The target is an XRE family transcriptional regulator from Pseudobdellovibrionaceae.

Target sequence: MTTARNKRPKYGLRQLEKDFGPLTFARLLESHRLAEDLTQSQLAKKLRISRQKLNDFEHGRRFPSLRMAADFAEALGEHAPTWVSVVIEEMLRREDLDFRVTLAG

Starting nanobody, numbered sequentially along the chain: QVQLVESGGGLVQAGGSLRLSCAASRRTSPFLTMAWFRQAPGKEREFVAKIIIYNGRTTYGDSVKGRFTISRDNAEYLVYLQMDSLKPEDTAVYYCAAVHGFRASDSESTYSYWGQGTQVTVSS

All structures and outcomes here are computed, and none has been checked by experiment.

## Mutant 1: position 31

The first mutation puts glutamine in place of Phe31, a CDR1 residue resting against the target's Arg27, Leu28 and Ser31. The mutant comes out far behind in the prediction. No reliable pose emerges, perhaps because glutamine cannot fill the space the ring occupied. The starting design remains the parent.

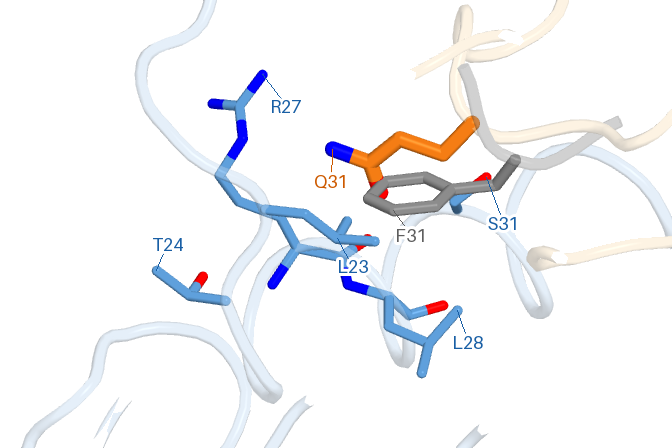
Glutamine (orange) in place of Phe31 (gray), with target residues in blue, including Arg27, Leu28 and Ser31. Here and below, any dashes link polar atoms that lie close in one sampled model; only those that persist from model to model count as bonds in the text.

## Mutant 2: position 27

Valine goes in place of the binder's Arg27, which has no stable contact with the target. The modelled interaction gets stronger. Valine meets the target's Phe20, and a compact hydrophobic group plausibly suits that ring better than a flexible, charged one. This mutant becomes the parent.

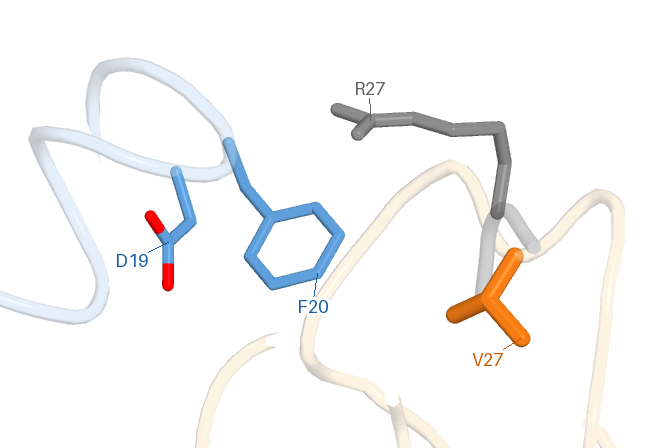
Valine in place of the binder's Arg27, with the target's Asp19 and Phe20.

## Mutant 3: position 31

Next is leucine in place of Phe31, which in this parent lies against the target's Leu23, Arg27 and Leu28. The mutation is predicted to be strongly deleterious. Leucine finds no lasting contact, and neighboring Pro30 loses the target's Leu23. The smaller side chain apparently falls short in this setting.

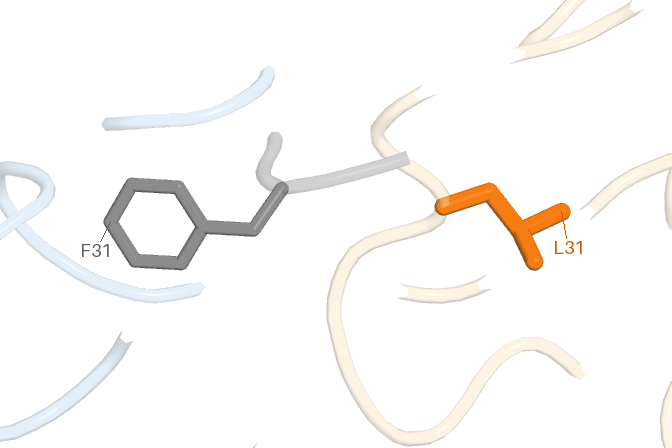
Leucine in place of Phe31, with the old binder overlaid on the new pose and no target residue near enough to draw.

## Mutant 4: positions 54 and 57

This mutant has phenylalanine in place of Tyr54 and glycine in place of Arg57, both in CDR2. Tyr54 touches the target's Leu23 and Val86 and hydrogen-bonds to Glu89 and, through backbone, Arg100. Arg57 leans on the target's His79 and hydrogen-bonds to it.

The pair is predicted to destabilize the complex severely. Phenylalanine keeps hydrophobic contacts but lacks the hydroxyl for Glu89, and glycine holds nothing. Either loss could be responsible.

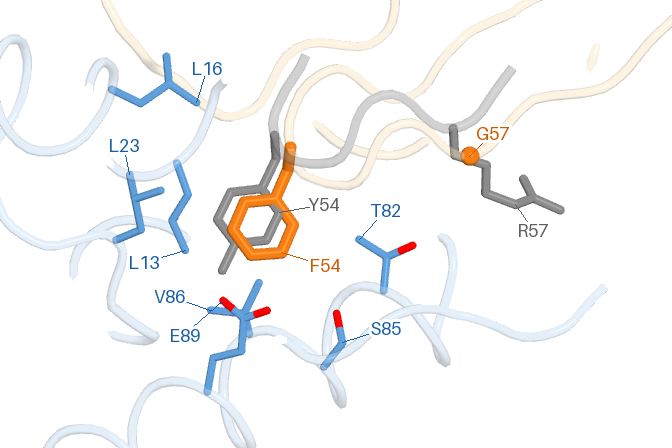
Phenylalanine in place of Tyr54 and glycine in place of Arg57, with target residues including Leu23, Val86 and Glu89.

## Mutant 5: positions 31 and 57

Here leucine in place of Phe31 accompanies tryptophan in place of Arg57. The old residues contact the target's Leu23, Arg27 and Leu28, and its His79, respectively. This combination comes out ahead in the prediction and becomes the parent.

The binder shifts, bringing Leu31 against the target's Phe20 and Leu23, while Trp57 spreads across the target's His79, Pro81, Leu103 and Gly105. Since leucine alone fared poorly, the broad indole ring probably supplies the gain, though the mutations may depend on each other.

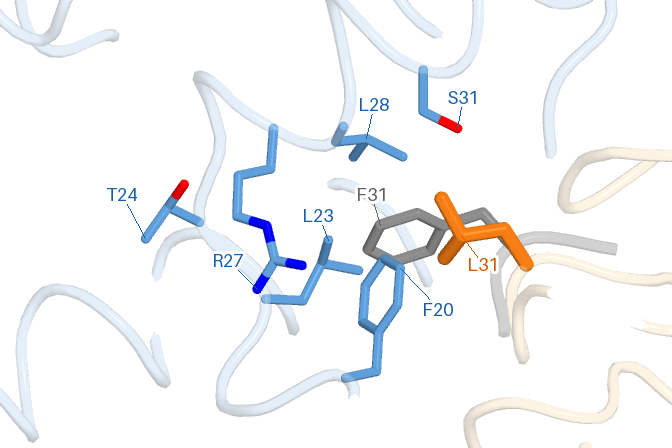
Leucine in place of Phe31, with target residues including Phe20 and Leu23.

## Mutant 6: position 57

Glycine in place of Trp57 removes the ring covering the target's His79, Pro81, Leu103 and Gly105. The modelled interaction gets much weaker. Glycine has no steady partner, the binder moves, and Leu31 loses its contacts too. Tryptophan thus appears to anchor this pose.

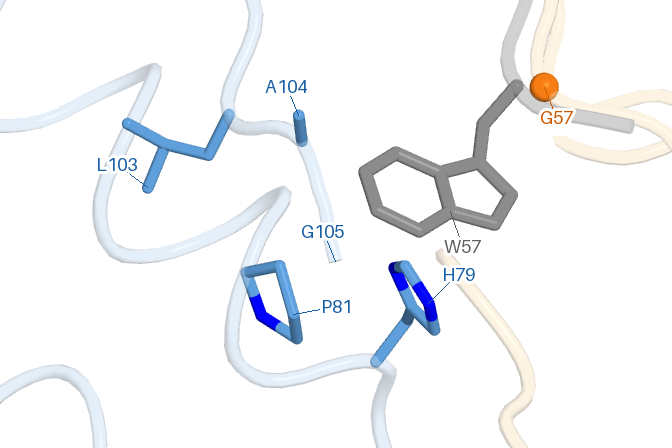
Glycine in place of Trp57, with the target's His79, Pro81, Leu103, Ala104 and Gly105.

## Mutant 7: position 104

In CDR3, histidine goes in place of the binder's Ala104, whose backbone hydrogen-bonds to that of the target's Gly77. The mutation is expected to hurt. The bond survives and the ring adds no contact, so the contacts leave the decline unexplained.

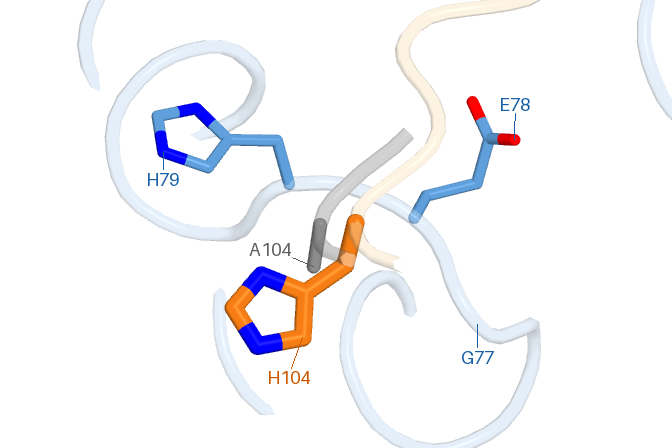
Histidine in place of the binder's Ala104, with the target's Gly77, Glu78 and His79.

## Mutant 8: position 104

Methionine is tried in place of the same Ala104, the backbone partner of the target's Gly77. It is predicted to be neutral. Methionine keeps the bond and lies along the target's Gly77, Glu78 and His79, but the binder's Pro30, Leu31 and Ile53 lose contacts, possibly cancelling the gain. The parent keeps alanine.

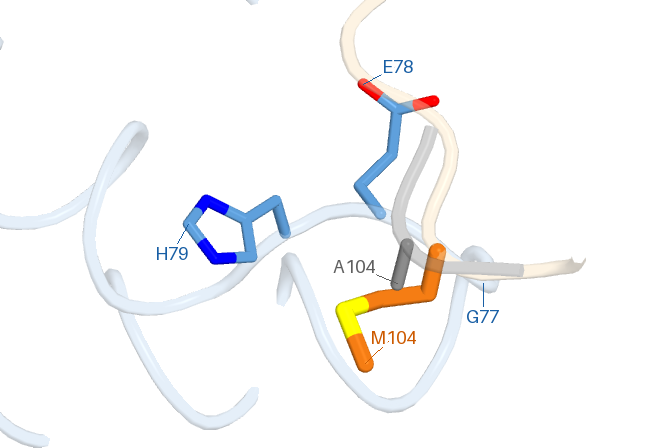
Methionine in place of the binder's Ala104, with the target's Gly77, Glu78 and His79.

## Mutant 9: position 53

This mutation puts arginine in place of Ile53, which sits against the target's Leu13. A large destabilization of the complex is predicted. Arginine settles on nothing, and neighboring Tyr54 loses its backbone hydrogen bond to the target's Arg100. A long, charged side chain seems ill suited to this hydrophobic spot.

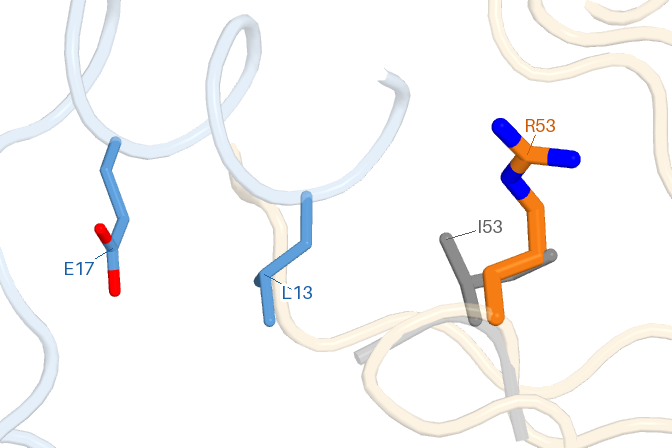
Arginine in place of Ile53, with the target's Leu13 and Glu17.

## Mutant 10: positions 101 and 104

Tyrosine in place of Gly101 is combined with serine in place of the binder's Ala104. The glycine only grazes the target's Glu78, and the alanine makes its backbone bond to Gly77. Together they are expected to hurt considerably.

Tyrosine reaches the target's His32 and Ala35, and serine adds a hydrogen bond to the Gly77 backbone. However, the pose changes, and the binder's Pro30, Leu31 and Ile53 lose contacts. The bulky tyrosine may displace the binder, but neither mutation is tested alone.

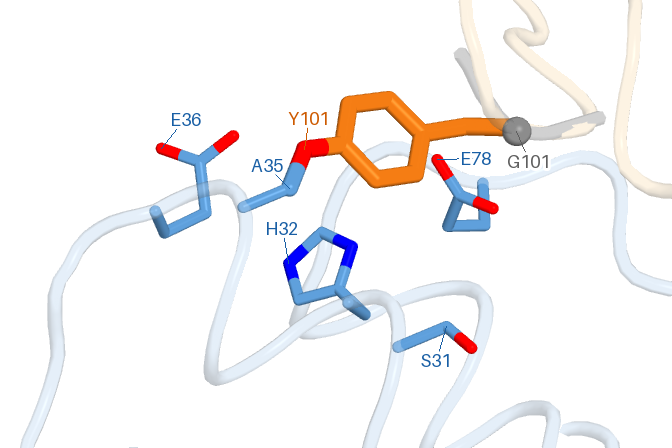
Tyrosine in place of Gly101, with target residues including His32, Ala35 and Glu78.

## Mutant 11: positions 27 and 57

Arginine returns in place of Val27, now just brushing the target's Leu16, along with glycine in place of Trp57, which covers the target's His79, Pro81, Leu103 and Gly105. The prediction puts this mutant far behind. Neither new residue holds a contact, and the binder shifts. Glycine alone already did comparable damage, so this says little about position 27.

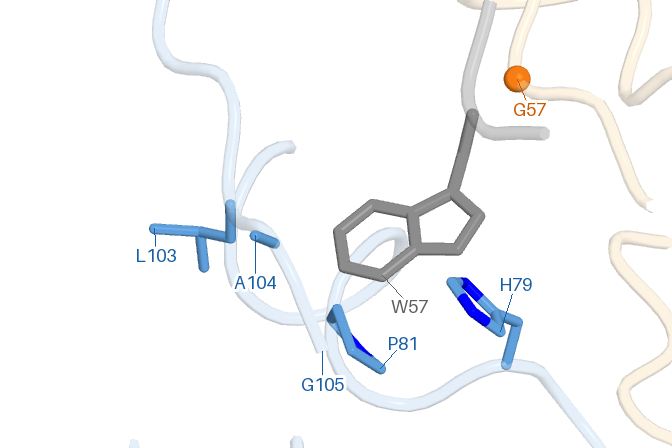
Glycine in place of Trp57, with target residues including His79, Pro81 and Leu103.

## Mutant 12: position 29

Alanine goes in place of Ser29, which lightly touches the target's Leu16 and Phe20. The modelled interaction gets weaker. Alanine only skims Phe20, and the pose shifts at the expense of contacts made by the binder's Pro30, Leu31 and Ile53. A polar side chain here may help set the shape of CDR1.

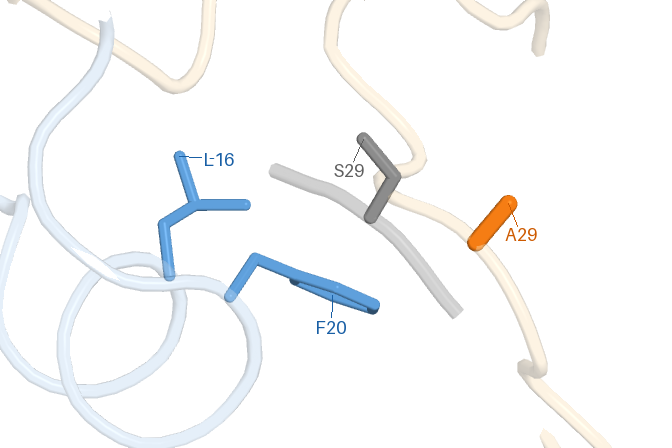
Alanine in place of Ser29, with the target's Leu16 and Phe20.

## Mutant 13: position 31

Now arginine goes in place of Leu31, which rests on the target's Phe20 and Leu23. The mutation is predicted to stabilize the complex, and this mutant becomes the parent.

Arginine lies along the target's Leu28, Ser31 and His32, hydrogen-bonding to His32 and to both the side chain and backbone of Ser31. The binder's framework residues Asn74 and Ala75 also gain backbone bonds to the target's Leu13 and Gly12, respectively. Arginine likely fits because its long stem can pack while its tip reaches polar partners, a reach that glutamine and leucine lack.

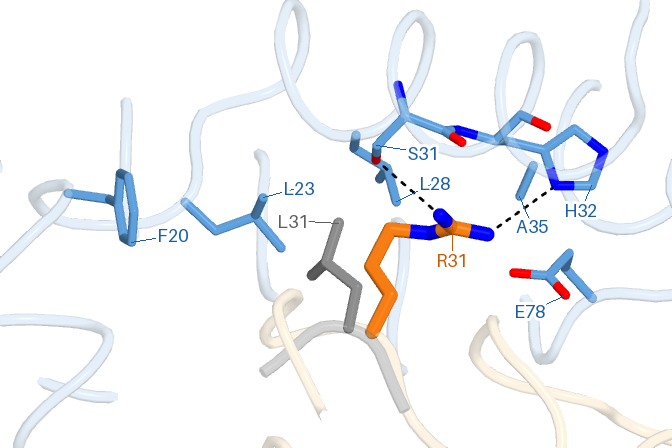
Arginine in place of Leu31, with target residues including Leu28, Ser31 and His32.

## Mutant 14: position 30

Alanine in place of Pro30 trims a residue that contacts the target's Leu16 and Leu23. The modelled interaction stays about the same. Alanine only grazes those leucines and Leu13, suggesting that close packing here is dispensable. The parent keeps proline.

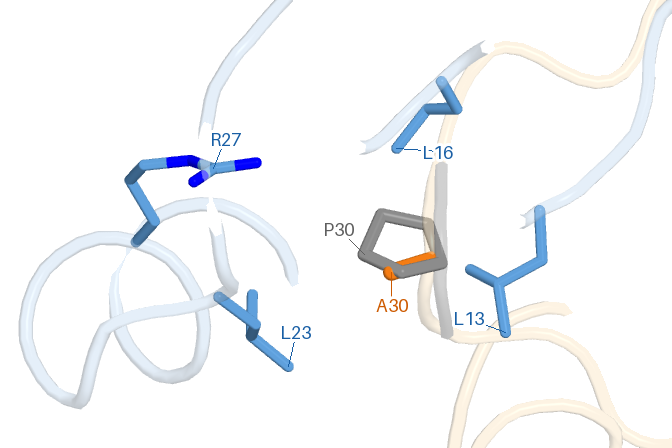
Alanine in place of Pro30, with the target's Leu13, Leu16, Leu23 and Arg27.

## Mutant 15: position 53

Valine goes in place of Ile53, next to the target's Leu13. This mutant comes out level in the prediction, and isoleucine stays. The contact with Leu13 becomes faint, so a compact hydrophobic side chain seems to matter more than a tight fit.

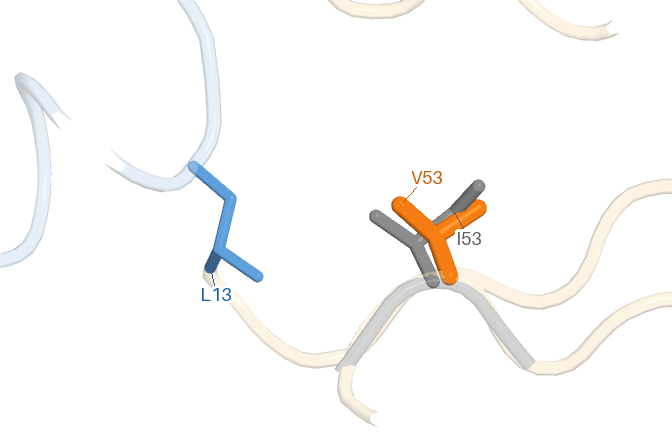
Valine in place of Ile53, with the target's Leu13.

## Mutant 16: position 29

This mutant carries aspartate in place of Ser29, which is in marginal contact with the target's Leu16. The effect is predicted to be neutral, and serine is retained. Aspartate brushes the target's Leu16 and Ser31, while the binder's Arg31 loses a hydrogen bond to that serine. The tolerance fits a preference for small polar residues here.

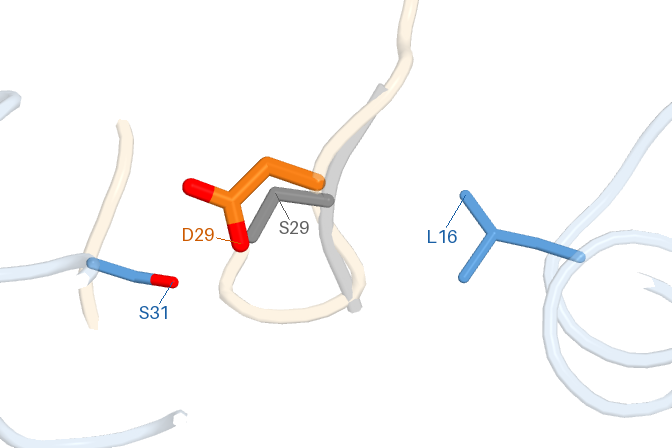
Aspartate in place of Ser29, with the target's Leu16 and Ser31.

## Mutant 17: position 31

Lysine goes in place of Arg31, which lies on the target's Leu28 and hydrogen-bonds to Ser31 and His32. The swap is predicted to be deleterious. Lysine still bonds to Ser31 and to the Leu28 backbone, but misses His32. Positive charge alone seems insufficient, as a lone amino group cannot span the partners that arginine's wide guanidinium does.

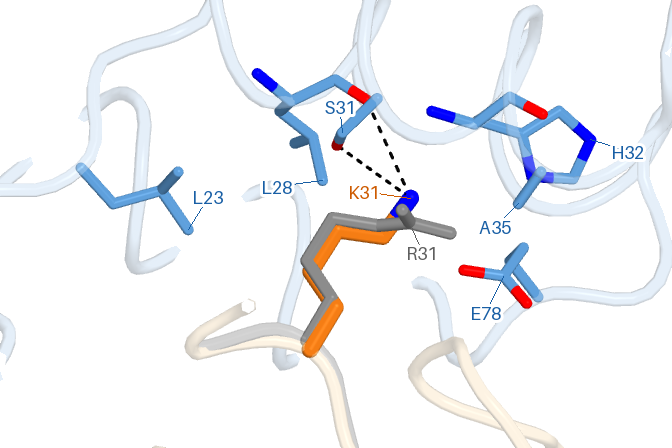
Lysine in place of Arg31, with target residues including Leu28, Ser31 and His32.

## Mutant 18: position 101

Lysine is tried in place of Gly101, which scarcely touches the target's Glu78. The mutant falls behind in the prediction. Lysine forms a salt bridge with the target's Glu36, but the binder's Asn74 and Ala75 lose their backbone bonds to the target. As may be true of tyrosine, a large side chain here seems to disturb distant contacts.

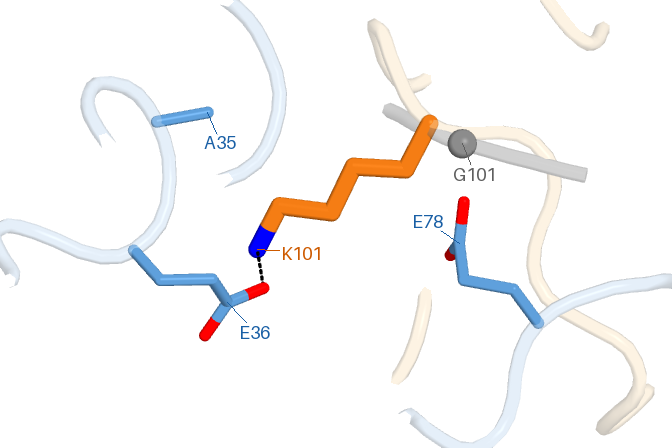
Lysine in place of Gly101, with the target's Ala35, Glu36 and Glu78.

## Mutant 19: position 52

Proline goes in place of Ile52, which rests against the target's His79. The modelled interaction gets far weaker. Proline makes no stable contact, the binder shifts, and Trp57 loses its hydrogen bond to His79 and its contact with the target's Gly105. Proline's constrained backbone may distort CDR2.

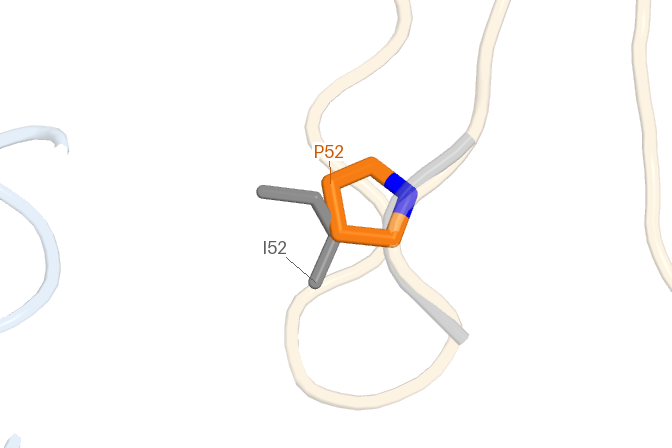
Proline in place of Ile52, with the old binder overlaid on the new pose and no target residue near enough to draw.

## The resulting design

The best design is mutant 13, with valine in place of Arg27, arginine in place of Phe31 and tryptophan in place of Arg57. It comes out far ahead of the start in the prediction, with a confidently modelled interface.

Its sequence: QVQLVESGGGLVQAGGSLRLSCAASRVTSPRLTMAWFRQAPGKEREFVAKIIIYNGWTTYGDSVKGRFTISRDNAEYLVYLQMDSLKPEDTAVYYCAAVHGFRASDSESTYSYWGQGTQVTVSS

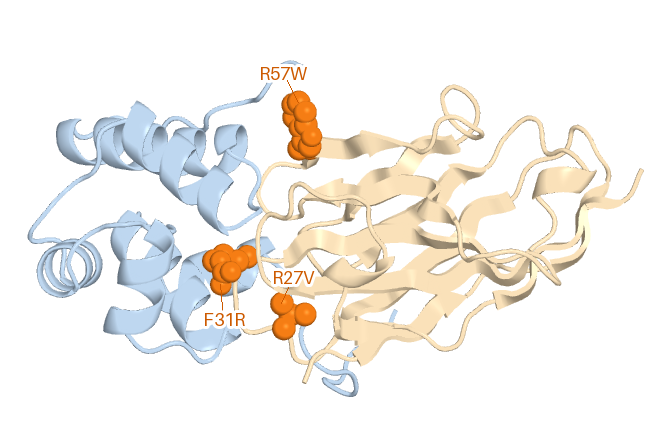
The final complex, with the target pale blue, the binder pale orange and side chains that differ from the start as orange spheres.

## What this target wants

The predictions favor a broad aromatic side chain at binder position 57, covering the target's His79 and C-terminal residues. With that tryptophan present, they favor arginine at 31, which combines packing on the target's Leu28 with hydrogen bonds to Ser31 and His32. Compact hydrophobic residues suit positions 52 and 53. Valine is preferred to arginine at 27, although its contact with the target's Phe20 does not persist.

Other modelled contacts look worth preserving, though they are not tested individually. The binder's Tyr54 and Asn55 hydrogen-bond to the target's Glu89 and Thr82, respectively. Its Phe102 sits among the target's Leu23, Leu28, Thr82 and Trp83, and its Arg103 forms salt bridges with the target's Glu36 and Glu78. Framework residues 74 to 77 lie along the target's Lys10 to Arg14.

On the binder, the predictions favor keeping glycine at 101 and a small polar residue at 29, while 30 tolerates alanine and 104 tolerates methionine. They argue against glycine at 57, proline at 52, arginine at 53, histidine at 104 and lysine at 31. A new contact, even a salt bridge, is not expected to help if it costs the binder its hold elsewhere.